The target is a hemerythrin HHE cation-binding protein from Rhodocyclales. Its binding site here is a mostly helical surface that mixes hydrophobic patches with charged side chains.

Target sequence: MGSPDFVTYLTTDHRHCDEQLGALRRSAIGGDWQAASAAFEALRHDILAHFAAEEEVLFPAFEASSGMTCGPTAVMRMEHEEARELLLDLAESIASQETDGVRGYGEALLILLQQHNMKEENILYPMAQQGLGTRIGELSAQIVLRREA

The starting design is a two-helix minibinder of 64 residues: NAFRMRSPGQKERIRQIVRRHQRLTERLYRFLEENPDAGVDVEAEMAMLRRQRARLLEGLERLR

All structures and binding effects below are computed, so experiments might show something different. Each variant is compared with the working design, the best one up to that point, and every replacement is in the binder.

## Position 40

What does V40M do in the loop between the binder's helices? It is predicted to be neutral and is not kept. Methionine still touches target I123 and also reaches P126, but binder A38 loses target M127, perhaps an even trade.

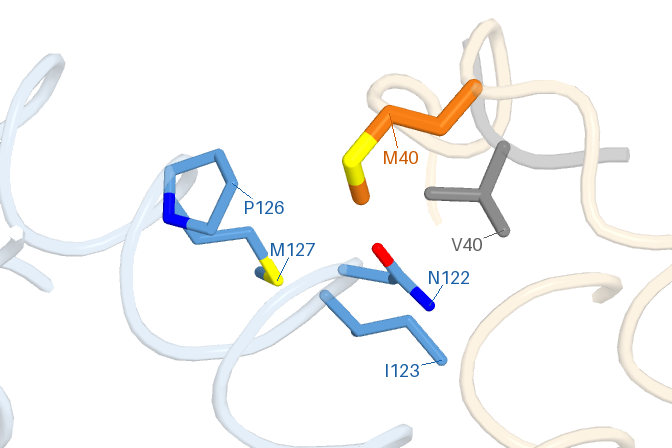
V40M, with the old side chain gray, the new one orange, and target N122, I123, P126 and M127 blue. These views use one predicted model apiece and draw its polar contacts as dashes; some don't hold up in repeat predictions, and the text doesn't count them.

## Positions 13 and 38

How do R13H and A38M fare together? They are predicted to be strongly beneficial, and both enter the working design. In the first helix, histidine gives up arginine's salt bridge to target D89 but adds a hydrogen bond to Y105. In the loop, methionine keeps alanine's contact with target M127 and extends to M68. Either change could underlie the gain.

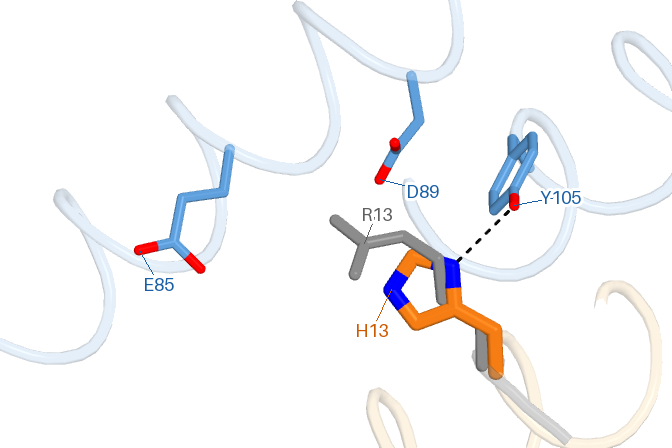
R13H beside target E85, D89 and Y105.

## Position 31

What follows from a larger ring, F31W? The predicted effect is strongly deleterious, so F31 stays. Tryptophan retains target M68, G71 and P72 and adds M127, yet farther along the helix binder I17 loses target L86 and Y105, and binder V18 loses target I111. The extra bulk may change how the helix sits.

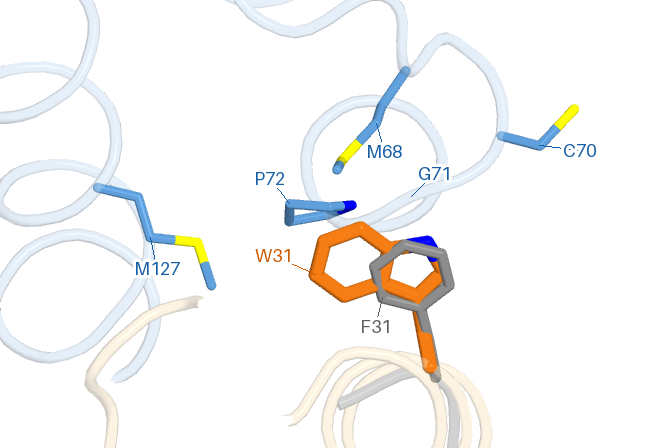
F31W among target M68, C70, G71, P72 and M127.

## Position 5

Does M5E matter in the binder's N-terminal loop? It is predicted to be strongly deleterious and is dropped. Neither side chain steadily touches the target, so direct contacts do not explain this. Nearby, binder Q10 trades its hydrogen bond with target E98 for the backbone of D100 and G101, and a negative charge may be unwelcome near that acidic region.

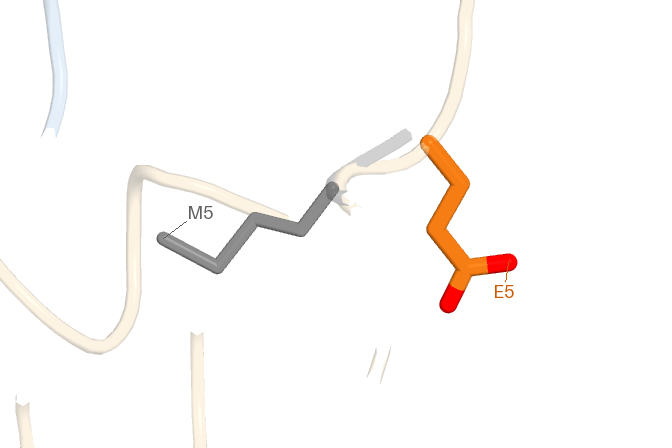
M5E, with the old binder laid onto the new pose and no target residue close enough to draw.

## Position 59

What happens when G59V adds a side chain to the second helix? The replacement is predicted to be beneficial and is carried forward. Glycine only grazes target E107, whereas valine rests against I111, a hydrophobic pairing that plausibly helps. The pose also shifts, with binder H13 now hydrogen bonding to target E85 and D89 instead of Y105.

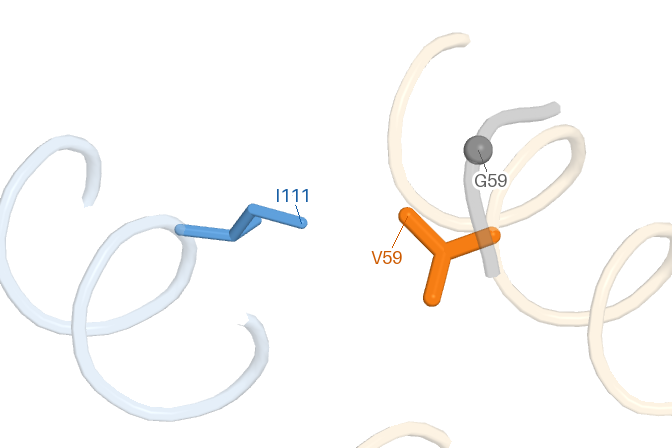
G59V beside target I111, with the old binder laid onto the new pose.

## Positions 20 and 62

How does the design respond to R20S with R62V? The pair is predicted to be neutral, and both arginines stay. Serine exchanges a salt bridge with target E85 for a hydrogen bond to E82, while valine loses the bridge to target E107. New contacts elsewhere, including binder R6 with target D100, may compensate.

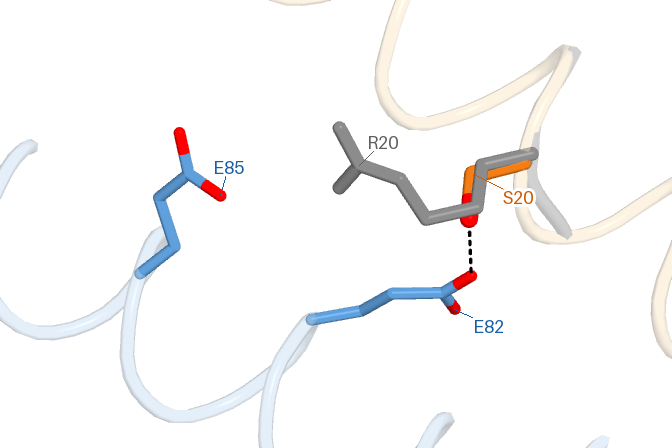
R20S near target E82 and E85.

## Positions 21 and 32

What about two tyrosines, H21Y and L32Y? Together they are predicted to be strongly deleterious, and neither is kept. Binder H21 hydrogen bonds to target E82, Q115 and K119, whereas tyrosine bonds to E79 and the backbone of L112 and H116. Binder Y32 keeps target I123 and adds P72. Losing the histidine's polar network is the likelier cause, though it is not tested alone.

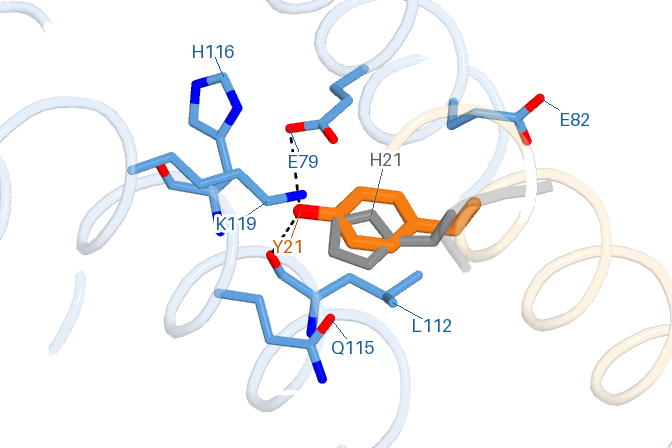
H21Y among target E79, E82, L112, Q115, H116 and K119.

## Positions 28 and 45

Do L28M and E45L change the outlook? Their predicted effect is neutral, leaving the working design as it is. Methionine keeps target P72, K119 and I123 and adds V75. Leucine at 45 meets target N122 and I123 just as glutamate does, so both positions seem to do much the same job as before.

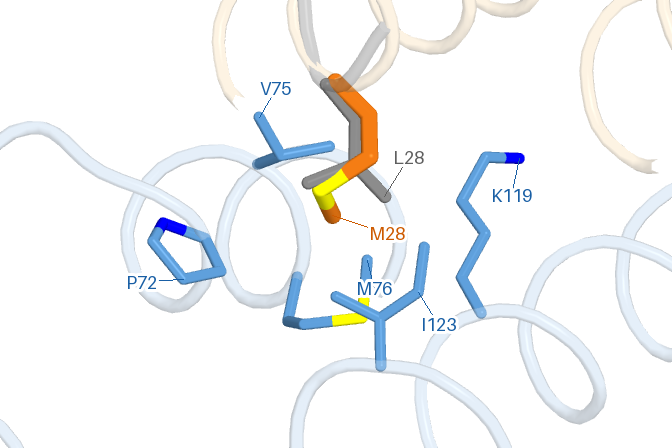
L28M among target P72, V75, M76, K119 and I123.

## Position 38

What if M38A restores the starting alanine? This is predicted to be neutral, and M38 remains. Alanine loses target M68 but still touches M127. That hints that R13H supplied the earlier gain, although the pose has since shifted.

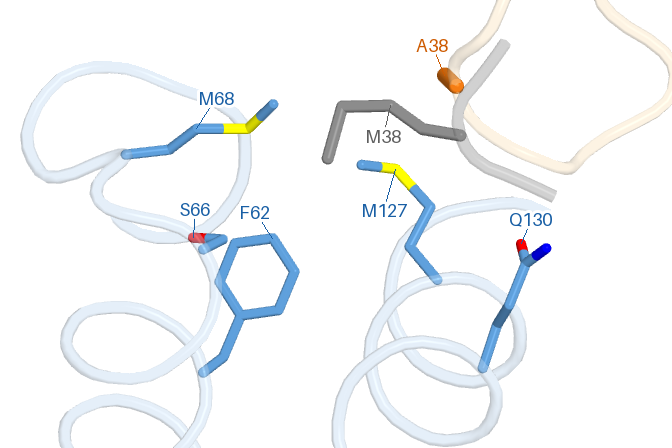
M38A near target F62, S66, M68, M127 and Q130.

## Position 20

How does R20H compare? It is predicted to be neutral and is set aside. Histidine gives up the salt bridge to target E85 to lie against E82 and hydrogen bond with it. As with serine, this acidic patch appears to accept different polar partners.

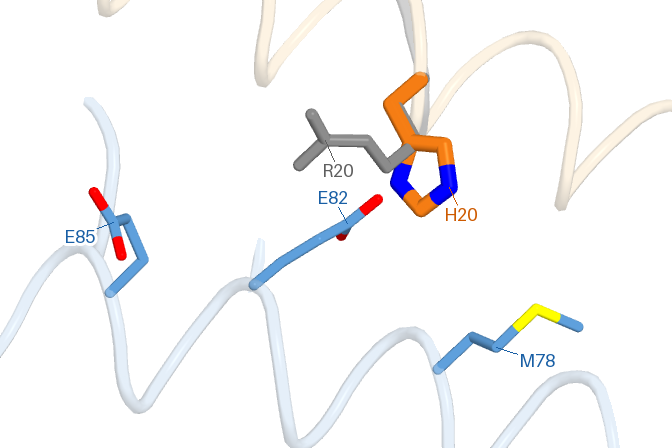
R20H beside target M78, E82 and E85.

## Position 52

What does a negative charge from Q52E do in the second helix? The predicted effect is deleterious, so Q52 stays. Glutamate forms a salt bridge with target K119 and touches M118, but loses a hydrogen bond to the backbone of Q115. Glutamine's amide can donate that bond and a carboxylate cannot, which may outweigh the new charge pair.

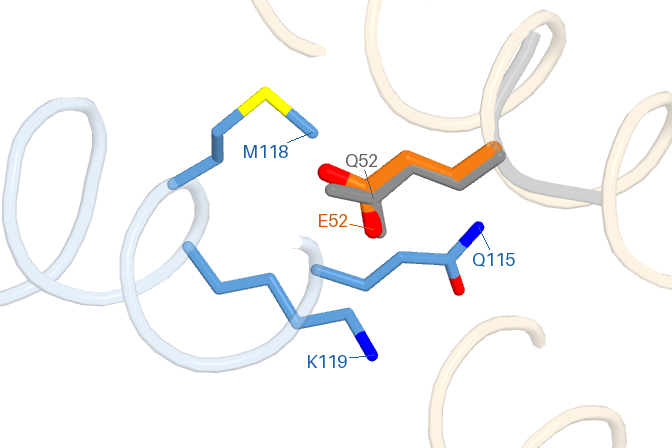
Q52E beside target Q115, M118 and K119.

## Positions 17 and 27

Where do I17N and R27E lead? This variant is predicted to be strongly deleterious and is discarded. Isoleucine lies against target E82, E85 and L86, while asparagine merely brushes E82. Glutamate loses arginine's contact with target V75 and its hydrogen bond to the C70 backbone. The pose shifts, and either loss could be responsible.

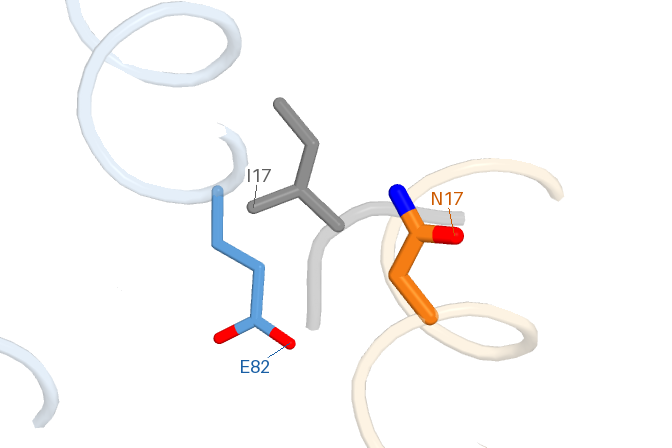
I17N near target E82, with the old binder laid onto the new pose.

## Position 6

What comes of R6L in the N-terminal loop? It is predicted to be beneficial and joins the working design. Arginine has no lasting target contact, but leucine settles onto target G104, where the absence of a side chain leaves room. Binder F3 also reaches target G104 and binder M5 meets target D100, suggesting that the loop now lies closer to the surface.

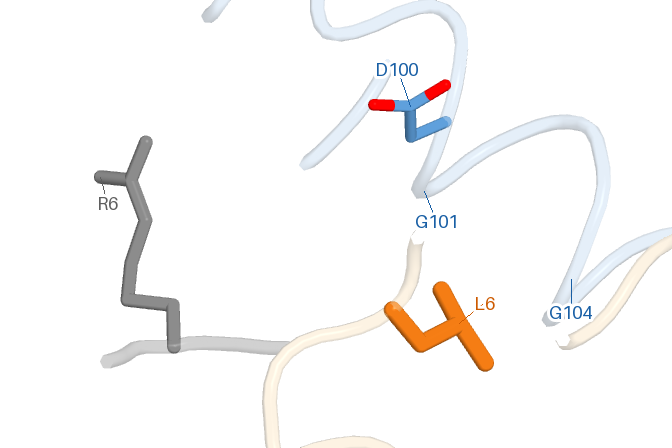
R6L near target D100, G101 and G104, with the old binder laid onto the new pose.

## Positions 5 and 27

How does R27E fare when paired with M5P? The combination is predicted to be neutral and is not adopted. Proline preserves the contact with target D100, while glutamate loses the bond to target C70 and scarcely reaches V75. Tolerance of R27E here points to I17N as the likelier cause of the earlier setback.

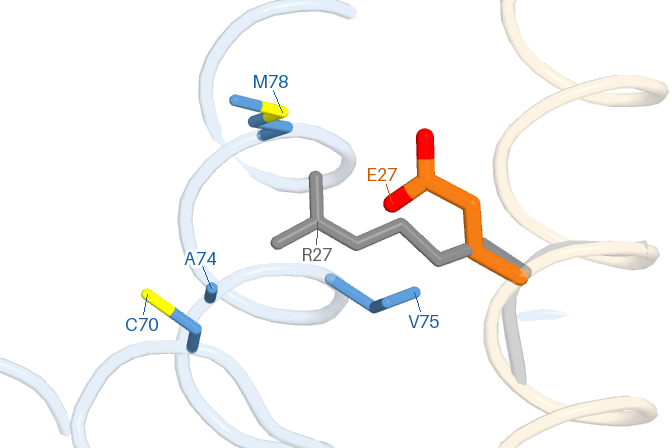
R27E near target C70, A74, V75 and M78.

## Positions 5 and 39

What do the loop replacements M5G and G39P bring? Their effect is predicted to be neutral, and neither is kept. Glycine nearly loses target D100. Proline gives up a backbone hydrogen bond to target Q130 and instead leans on M127 and Q130. Since variants with proline or glycine at 5 are tolerated, the trouble with M5E may be its charge.

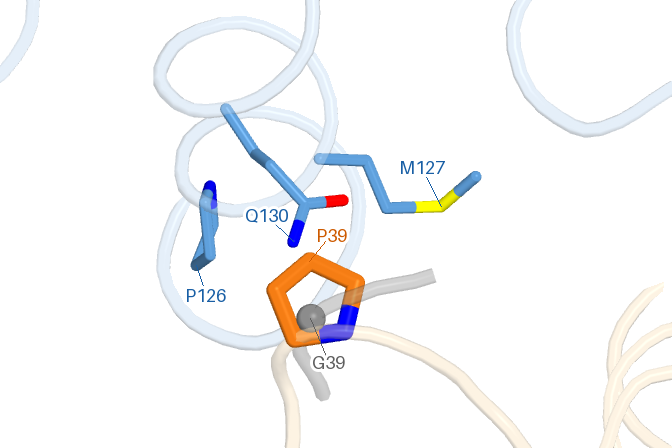
G39P beside target P126, M127 and Q130.

## Positions 2 and 13

What is the effect of two arginines, A2R and H13R? It is predicted to be neutral, so the working design stands. Binder R2 adds a salt bridge to target E107 and touches R103, but approaches the like charge of target R25. Binder R13 turns a hydrogen bond with target D89 into a salt bridge and loses Y105. Effects may cancel, but histidine's share of the earlier gain remains uncertain.

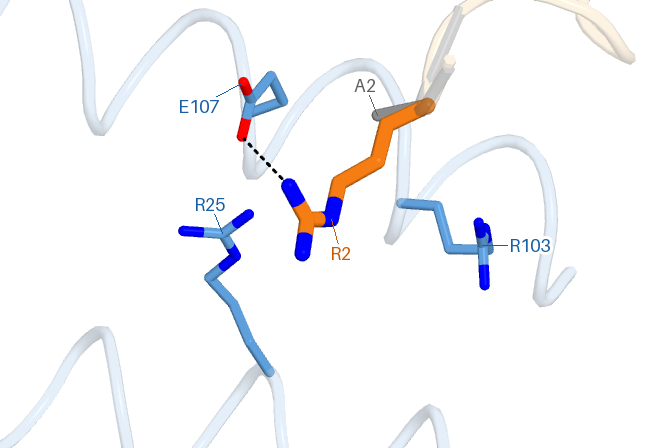
A2R near target R25, R103 and E107.

## Position 38 again

Does M38A behave differently with binder L6 in place? Once more it is predicted to be neutral, and M38 stays. Alanine keeps target M127 while losing F62 and M68, so methionine's longer reach seems dispensable here.

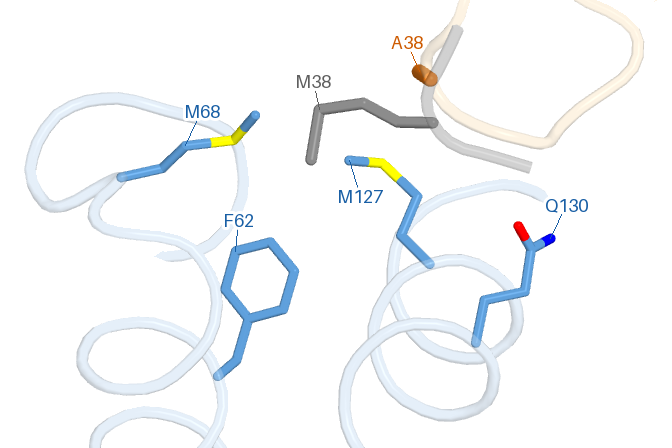
M38A near target F62, M68, M127 and Q130.

## Position 62

What does reversing a charge with R62E do? The reversal is predicted to be neutral and is not kept. The salt bridge to target E107 disappears with nothing in its place. Near the binder's end, that bridge is probably exposed to water and worth little.

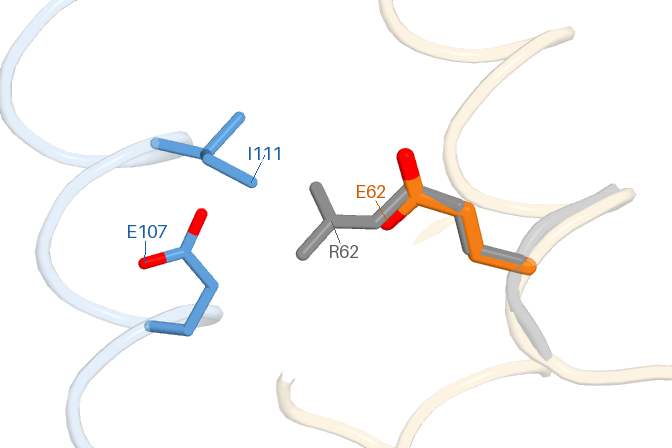
R62E near target E107 and I111.

## Position 39

How does G39P do alone? The prediction is neutral, and G39 remains. Proline, which has no backbone amide hydrogen, again trades the hydrogen bond to target Q130 for contact with M127 and Q130, apparently an even exchange.

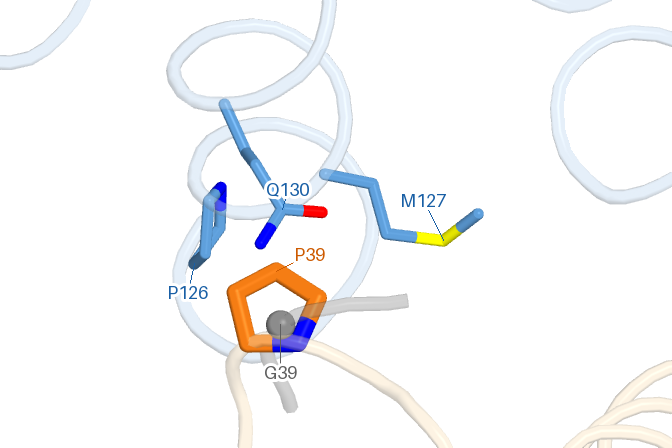
G39P alone, beside target P126, M127 and Q130.

## What this target wants

The best design overall carries R6L, R13H, A38M and G59V. It is predicted to be far better than the start, and its interface is modelled with confidence.

Final sequence: NAFRMLSPGQKEHIRQIVRRHQRLTERLYRFLEENPDMGVDVEAEMAMLRRQRARLLEVLERLR

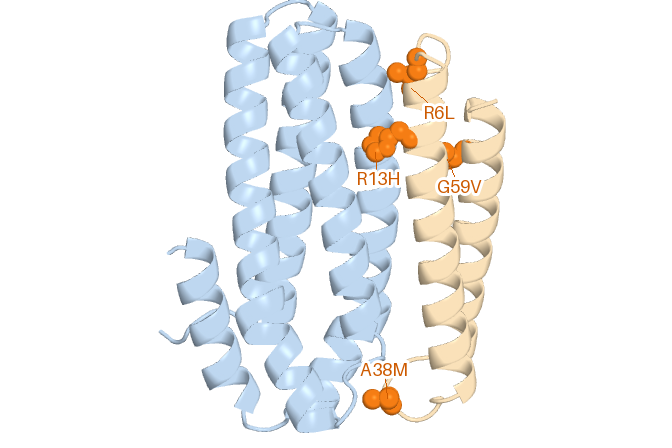
The final complex, with the target pale blue, the binder pale orange, and side chains that differ from the start as orange spheres.

The predictions favor hydrophobic side chains where the binder otherwise leaves target surface uncovered: leucine at 6 over target G104, and valine at 59 against target I111. They also favor H13 and M38 as a pair, although each can be reverted in some setting without a predicted cost.

Along the first helix, the modelled interface appears to rest on a hydrophobic I17 against target L86, on H21 bonding to target E82, Q115 and K119, and on F31 beside target M68, G71 and P72. The evidence for 17 and 21 comes only from paired replacements. On the second helix, the predictions favor an uncharged amide at 52 that can donate a hydrogen bond to the backbone of target Q115.

Binder positions 20, 38, 39, 40 and 62 tolerate the replacements tried, and a salt bridge alone is a poor guide to predicted binding. The changes the predictions advise against are glutamate at 5 or 52, tryptophan at 31 and, less certainly, asparagine at 17 or tyrosine at 21.